A nanobody against a CARD domain-containing protein from Oryzias melastigma

Target sequence, possibly one domain of the protein: MKDHEQQNSSLHTEKLRRKRLAFIEKVSHPTLNTLLLKMCQCGVITSSEEENIRAENHRSERARLLWDTVTNKGASSILIEKLKDEDEFCFEYLILNCSQF

Starting nanobody: QVQLVESGGGLVQAGGSLRLSCTASGYLSSLNIVAWYRQAPGKERELVAAIFRNGNIEYADSVKGRFTISRDNTKNTVSLQMDSLKPEDTAVYYCNALRINRSSPTAIEFWGQGTQVTVSS

Co-folded model of the target and the binder:
Amino acid sequence: MKDHEQQNSSLHTEKLRRKRLAFIEKVSHPTLNTLLLKMCQCGVITSSEEENIRAENHRSERARLLWDTVTNKGASSILIEKLKDEDEFCFEYLILNCSQF
Amino acid sequence: QVQLVESGGGLVQAGGSLRLSCTASGYLSSLNIVAWYRQAPGKERELVAAIFRNGNIEYADSVKGRFTISRDNTKNTVSLQMDSLKPEDTAVYYCNALRINRSSPTAIEFWGQGTQVTVSS
Repeated sequence: MKDHEQQNSSLHTEKLRRKRLAFIEKVSHPTLNTLLLKMCQCGVITSSEEENIRAENHRSERARLLWDTVTNKGASSILIEKLKDEDEFCFEYLILNCSQF
Repeated sequence: QVQLVESGGGLVQAGGSLRLSCTASGYLSSLNIVAWYRQAPGKERELVAAIFRNGNIEYADSVKGRFTISRDNTKNTVSLQMDSLKPEDTAVYYCNALRINRSSPTAIEFWGQGTQVTVSS
């Protein structure tokens, strides 16, 4: 029961991969900082994880760390929902890059 | 329900120009993204250009500087001006639009029928 959505077709995996690439490409430093704060506030990441991610000064590497940390916890949908609220263009860019799948 | 109708495809010599048009039923401003995709025989469909509701534009690297996407809200039309055409641009070109749901991170997508562009040497 609980596995069938996570055992879904390779289509879901590919869409998530495409969203990751688009996020890393387009997300800004200000948006990243806000998302990082919100992920910590809602309990998705710990204070230690927040500190580690915030220590990365390069925008694209910070984006990778945030995305991967959240995704490894199974919480990518929460991150994407917050992105939609914070940066509609970046969210639209994510959707554009996975519309084929 | 939004319907997309493409026009402007055809045969053109290399170095020539074509202008594709995509006319939407309904109001263009209700669509978050309008885009052109292309698919050559035996290849995957690829993004060519997109125009976002806020006016931002994205191009594939292979067409930058040669193609121009534009929007005319009075005619409810998105156009793709294709200059300096190459045989590699030969493909079926599709108009695509996305309406993003306000209450979820999902989109409703609409596709046109496609229009053939053929660039001869």

The site was a mostly helical surface where the target's hydrophobic F89, F91, Y93, I95 and L96 lay among the charged K26, K84, E88 and E92. The binder met it mainly with its three CDR loops. Both chains are numbered sequentially, without an antibody numbering scheme. All structures and outcomes here were predicted rather than measured, and real binding may differ. Each candidate was made from and compared with the current lead, initially the starting nanobody.

F52T/R102K seemed strongly unfavorable to predicted binding and was dropped. In CDR2, F52 had rested against target F89, E92, Y93 and L96, while the backbone of CDR3 residue R102 hydrogen-bonded to target K84. The variant could not be placed reliably. Replacing a broad ring with a small polar side chain is the likelier cause, though neither substitution was tested alone.

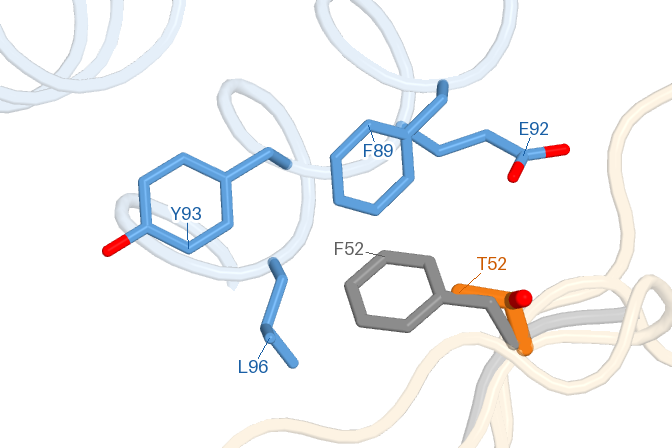
F52T, with the variant laid onto the earlier pose near target F89, E92, Y93 and L96; the old side chain is gray, the new one orange and the target's residues blue. These views use one predicted model apiece and draw its polar contacts as dashes; a bond that most other predictions lack is treated as absent in the text.

Per the model, N32E probably lowered affinity sharply, and it was discarded. N32 in CDR1 had hydrogen-bonded to target E92, and the variant had no dependable pose. A glutamate here would plausibly be repelled by E92 and nearby target E88.

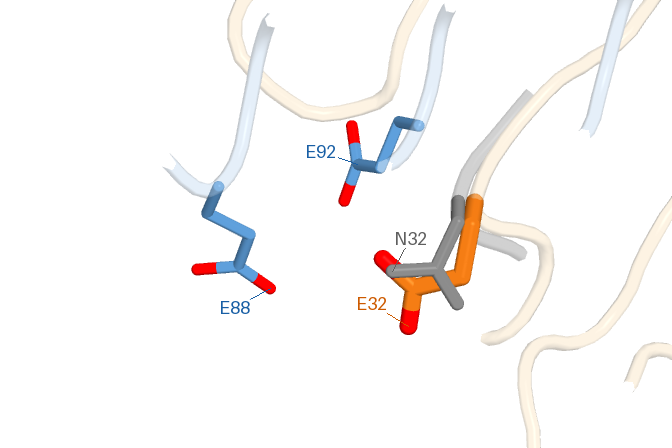
N32E beside target E88 and E92.

The predicted verdict on I100Y was destabilizing for binding, so the isoleucine stayed. This CDR3 residue had nestled against target F91, E92 and I95. With tyrosine the pose became uncertain, perhaps because the space could not take a long, rigid ring.

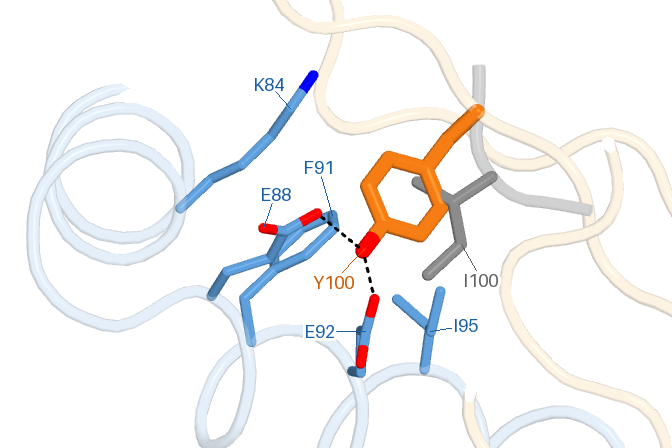
I100Y with target K84, E88, F91, E92 and I95.

E109Q appeared favorable to predicted binding and became the current lead. The CDR3 glutamate had only grazed target S99, whereas glutamine hydrogen-bonded to its backbone. An amide can donate a hydrogen bond where a carboxylate cannot, and shedding negative charge may also have suited this acidic surface.

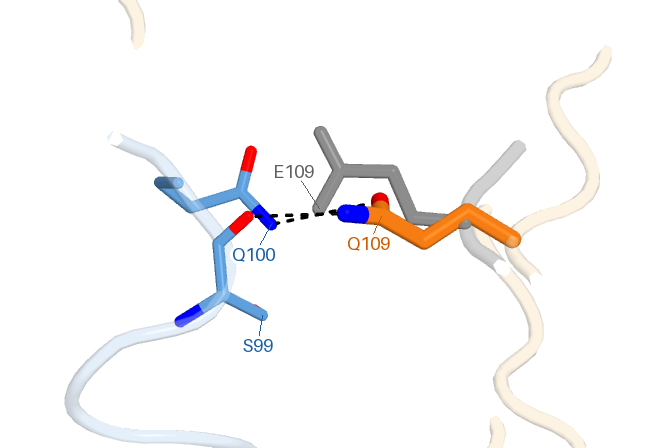
E109Q near target S99 and Q100.

According to the model, E58A probably reduced affinity, and it was not kept. E58 in CDR2 had formed a salt bridge with target K26 and lain against target Y93. Alanine lost the bridge and scarcely reached the ring. It may have been too short to cover Y93, but this candidate could not separate the two losses.

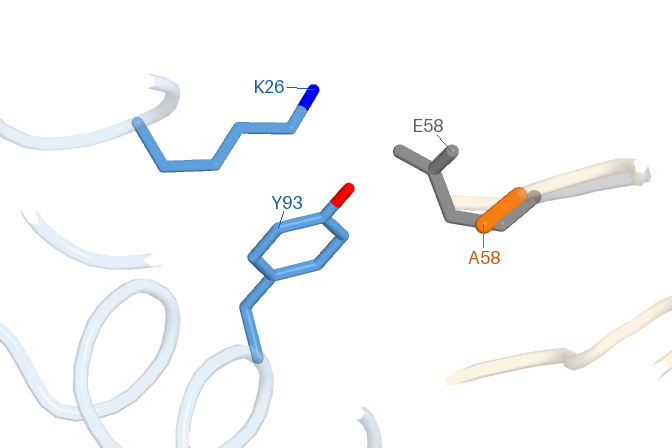
E58A with target K26 and Y93.

For R53Y, the computed verdict was neutral for binding, leaving the current lead in place. This CDR2 position exchanged a salt bridge with target E88 for a backbone hydrogen bond to target E92, and binder S104 lost its backbone hydrogen bond to target K84. Either the changes offset one another or these bonds contributed little.

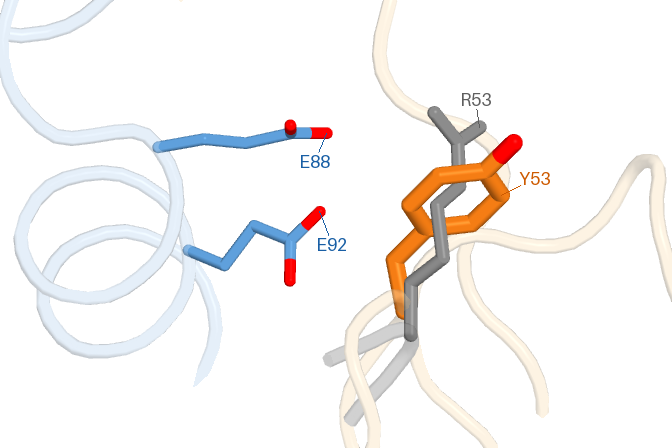
R53Y near target E88 and E92.

R102Y/P105A seemed to favor binding in the prediction, and both CDR3 substitutions were carried forward. Y102 retained the backbone hydrogen bond to target K84, settled against target K84, E88, F91 and E92, and hydrogen-bonded to both glutamates. A105 touched target F91 as the proline had. Elsewhere, binder E58 gained contact with target F89, while binder N32, F52 and I100 lost their links to target E92, L96 and F91, respectively. A ring for burial and a hydroxyl for the acids make tyrosine an attractive explanation, although removing the proline could also have helped the loop.

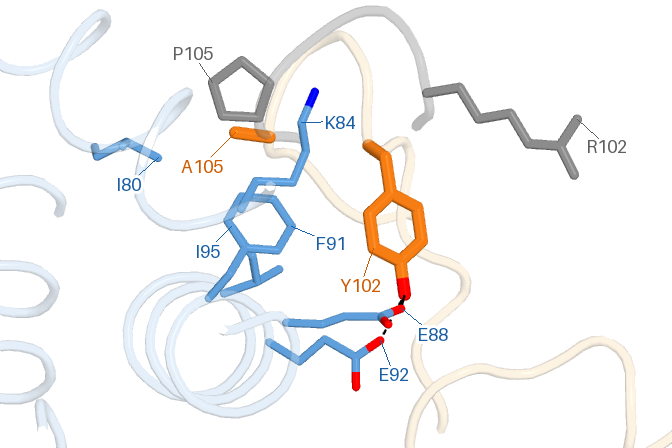
R102Y/P105A with target I80, K84, E88, F91, E92 and I95.

Per the model, I100V probably left affinity unchanged, and it was not adopted. Valine lay against target F91 in place of isoleucine's contacts with target E92 and I95. Binder N32 regained its hydrogen bond to E92, while binder Y102 stopped resting on that residue. A slightly smaller branched side chain apparently served about as well.

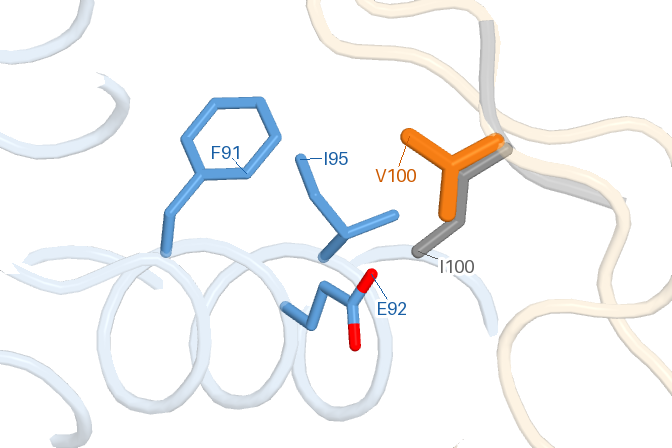
I100V among target F91, E92 and I95.

The modelled verdict on Y102W/A107N was destabilizing, and the pair was set aside. Tryptophan still lay against target K84 and E88 but lost the tyrosine's hydrogen bonds and its contact with target F91 and E92. N107, also in CDR3, only skimmed target I95, much like the alanine. Binder N32 and F52 recovered contacts, but binder E58 and L98 each gave one up, and framework Y37 lost a hydrogen bond to target Q100. The larger ring without a hydroxyl probably fitted less well, though N107 may have contributed.

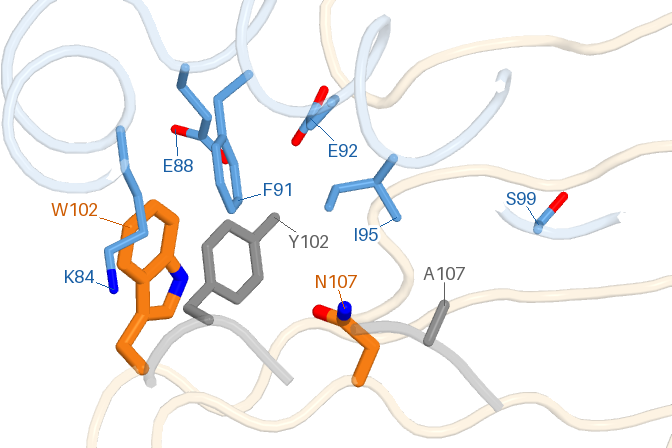
Y102W/A107N with target K84, E88, F91, E92, I95 and S99.

N96I/A105L looked inconsequential for predicted binding and was not retained. In CDR3, N96 had brushed target L96, whereas isoleucine met target F101, which framework Y37 and R45 also engaged. L105 added target K84 to its contact with target F91, and binder N32 again hydrogen-bonded to target E92. However, Y37 left target Q100 and binder Y102 no longer rested on target E88. The added bulk seemed to redistribute contacts without a net gain.

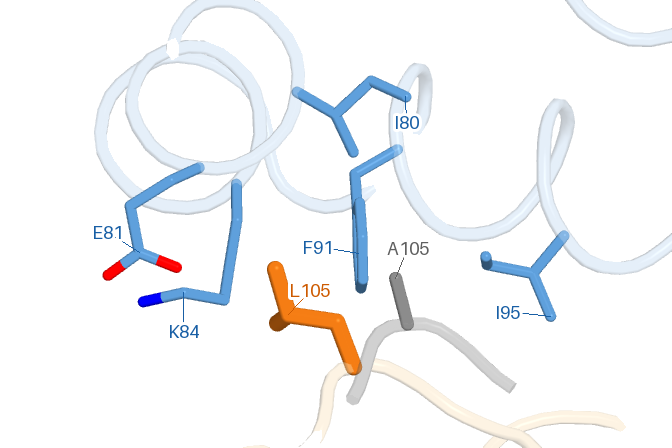
A105L near target I80, E81, K84, F91 and I95.

By the model's estimate, N32G/I33Y/Y102R probably cut affinity severely, and it was rejected. N32 had been only a marginal contact, but its CDR1 neighbor I33 had sat against target E92 and L96, and Y102 had spanned target K84, E88, F91 and E92. No reliable pose emerged. Crowding at position 33, extra flexibility from glycine and loss of the ring at 102 were all possible causes.

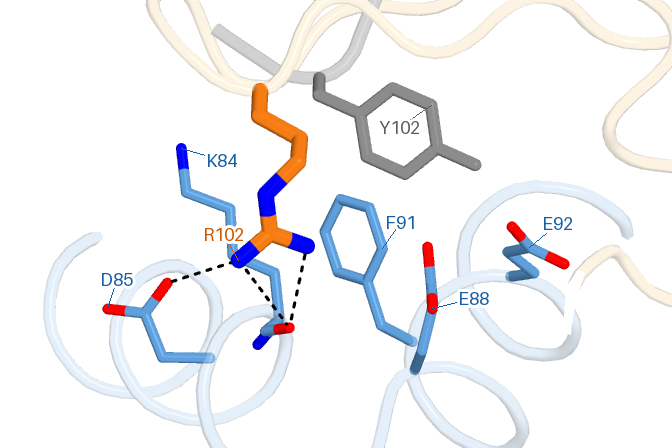
Y102R with target K84, D85, E88, F91 and E92.

The computed verdict on F52Y was destabilizing for binding, so phenylalanine remained. Tyrosine kept the contacts with target F89 and E92 but lost the one with target Y93. Its hydroxyl found no hydrogen-bonding partner on the target and may have displaced the ring in this largely hydrophobic spot.

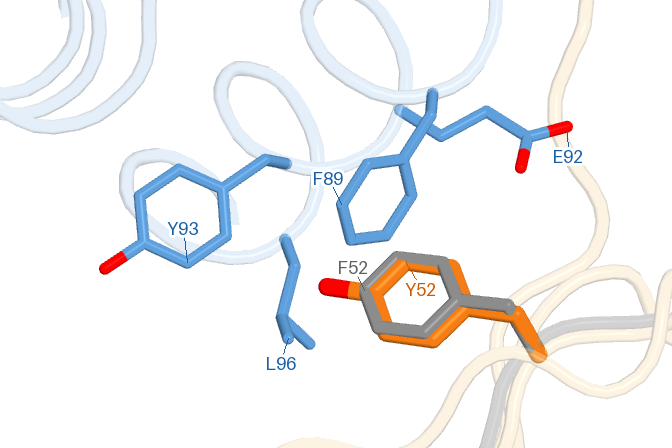
F52Y among target F89, E92, Y93 and L96.

N54K/S104R appeared to help predicted binding and became the current lead. In CDR2, N54 had just brushed target F89, while lysine lay along target E88 and formed a salt bridge with it. Position 104 in CDR3 had no persistent target contact before or after. The bridge was the visible gain, but the arginine might also have helped through general attraction to the acidic site.

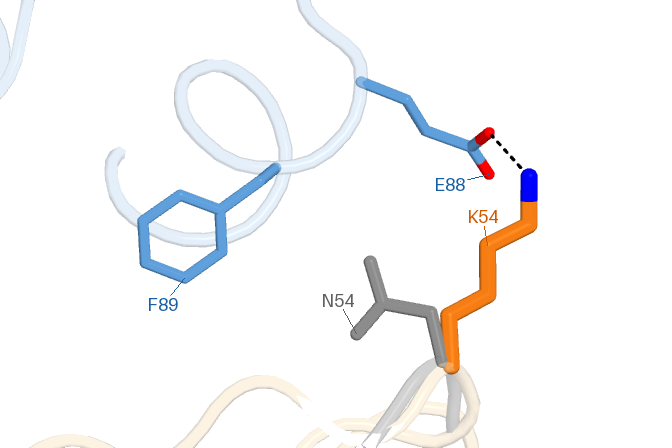
N54K beside target E88 and F89.

Per the model, N32Q/S103A/T106D probably raised affinity, and all three substitutions were kept. Q32 only grazed target E92, as N32 had. In CDR3, position 103 stayed clear of the target and position 106 remained at the fringe of target I95. The new interaction was a hydrogen bond from the backbone of binder A105 to target K19. That may reflect a small loop adjustment, but the substituted residues' own contacts did not explain the gain.

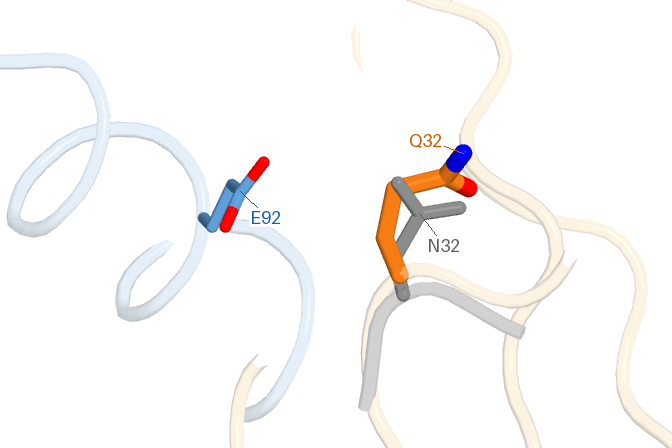
N32Q beside target E92.

For N56I/I100V/Y102R, the predicted verdict was destabilizing, and the current lead stood. CDR2 position 56 stayed against target F89, while V100 made only glancing contact with target F91 and I95. By this stage Y102 lay against target K84, F91 and E92 and hydrogen-bonded to E92. Arginine gave up F91 and E92 for a salt bridge with target E88 and a backbone hydrogen bond to K84, but brought its positive charge close to that lysine. Binder R53 gained salt bridges to both glutamates, and binder E58 lost target Y93. The new charge pairs apparently could not make up for the lost nonpolar contact and the repulsion, though no single substitution could be blamed.

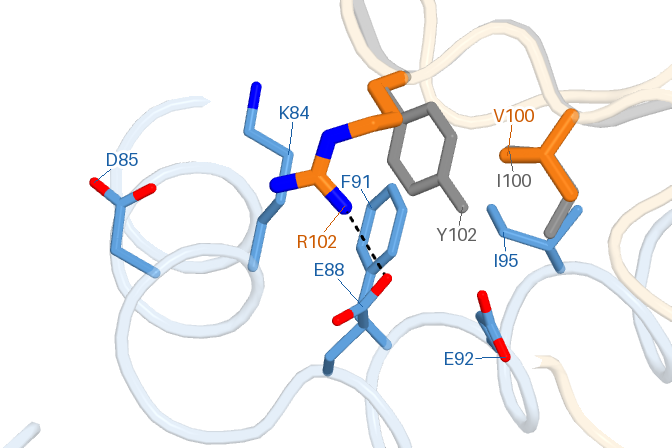
Y102R and I100V with target K84, D85, E88, F91, E92 and I95.

N56R/I100L seemed highly unfavorable to predicted binding and was dropped. R56 still lay against target F89, and L100 against target E92 and I95, so the contacts did not account for the decline. Leucine's different branching or arginine's bulk and charge might have been responsible.

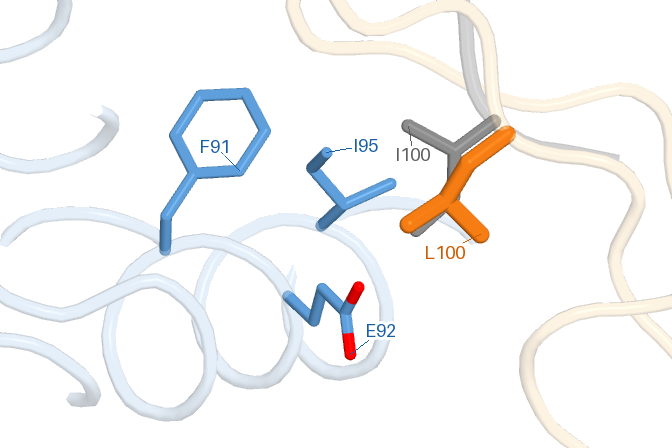
I100L among target F91, E92 and I95.

In the model, E58V probably did not alter affinity, and the glutamate was retained. Valine lost the salt bridge with target K26 but kept contact with target F89 and Y93. Set beside the earlier E58A, this suggested that covering the aromatic residues mattered more than the charge pair, although the two were tested in different leads.

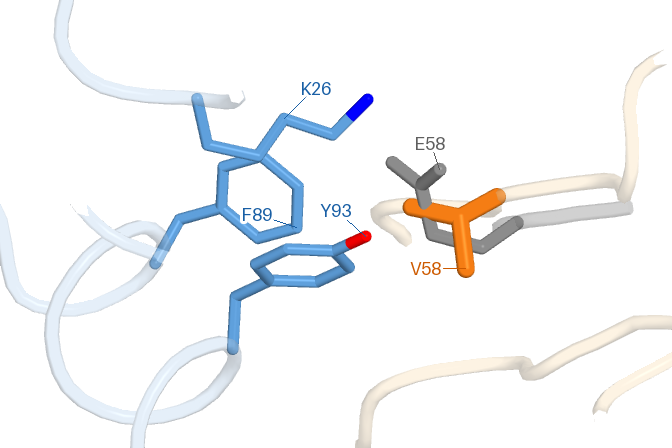
E58V with target K26, F89 and Y93.

The best design overall carried N32Q/N54K/R102Y/S103A/S104R/P105A/T106D/E109Q. It had a confidently modelled interface and was predicted to bind far better than the starting nanobody.

Final sequence: QVQLVESGGGLVQAGGSLRLSCTASGYLSSLQIVAWYRQAPGKERELVAAIFRKGNIEYADSVKGRFTISRDNTKNTVSLQMDSLKPEDTAVYYCNALRINYARADAIQFWGQGTQVTVSS

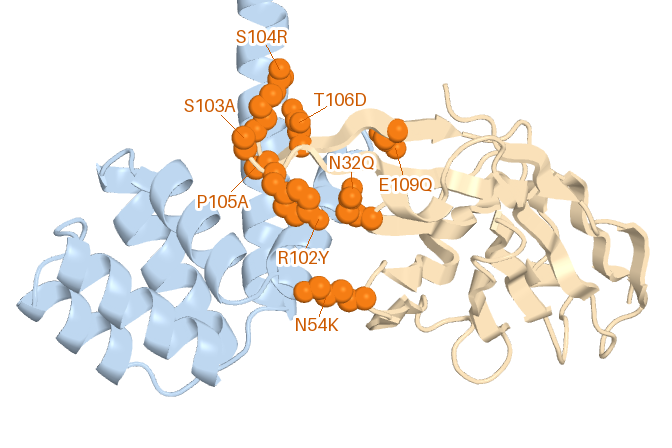
The final complex, with the target in pale blue, the binder in pale orange and side chains that differ from the start as orange spheres.

Against this target, the predictions favored close-fitting cover of the hydrophobic patch. Binder F52 served target F89 and Y93 better than tyrosine did, and position 58 needed enough side chain to reach Y93, with glutamate or valine sufficing. Binder I33 and L98 covered target L96, and position 100, beside target F91 and I95, suited the compact, beta-branched isoleucine or valine. Tyrosine was the favored residue at binder position 102, resting on target K84 and F91 while hydrogen-bonding to target E92.

Around that core, the predictions favored a neutral amide at binder position 109 for the backbone of target S99 and, as part of a double substitution, lysine at 54 for target E88. They argued against an acid at binder position 32, alanine at 58 and tyrosine at 52 or 100. Combinations that removed F52 or Y102, or paired R56 with L100, also fared poorly in the model. Extra salt bridges or hydrophobic bulk did not reliably improve predicted binding when existing contacts were lost in exchange.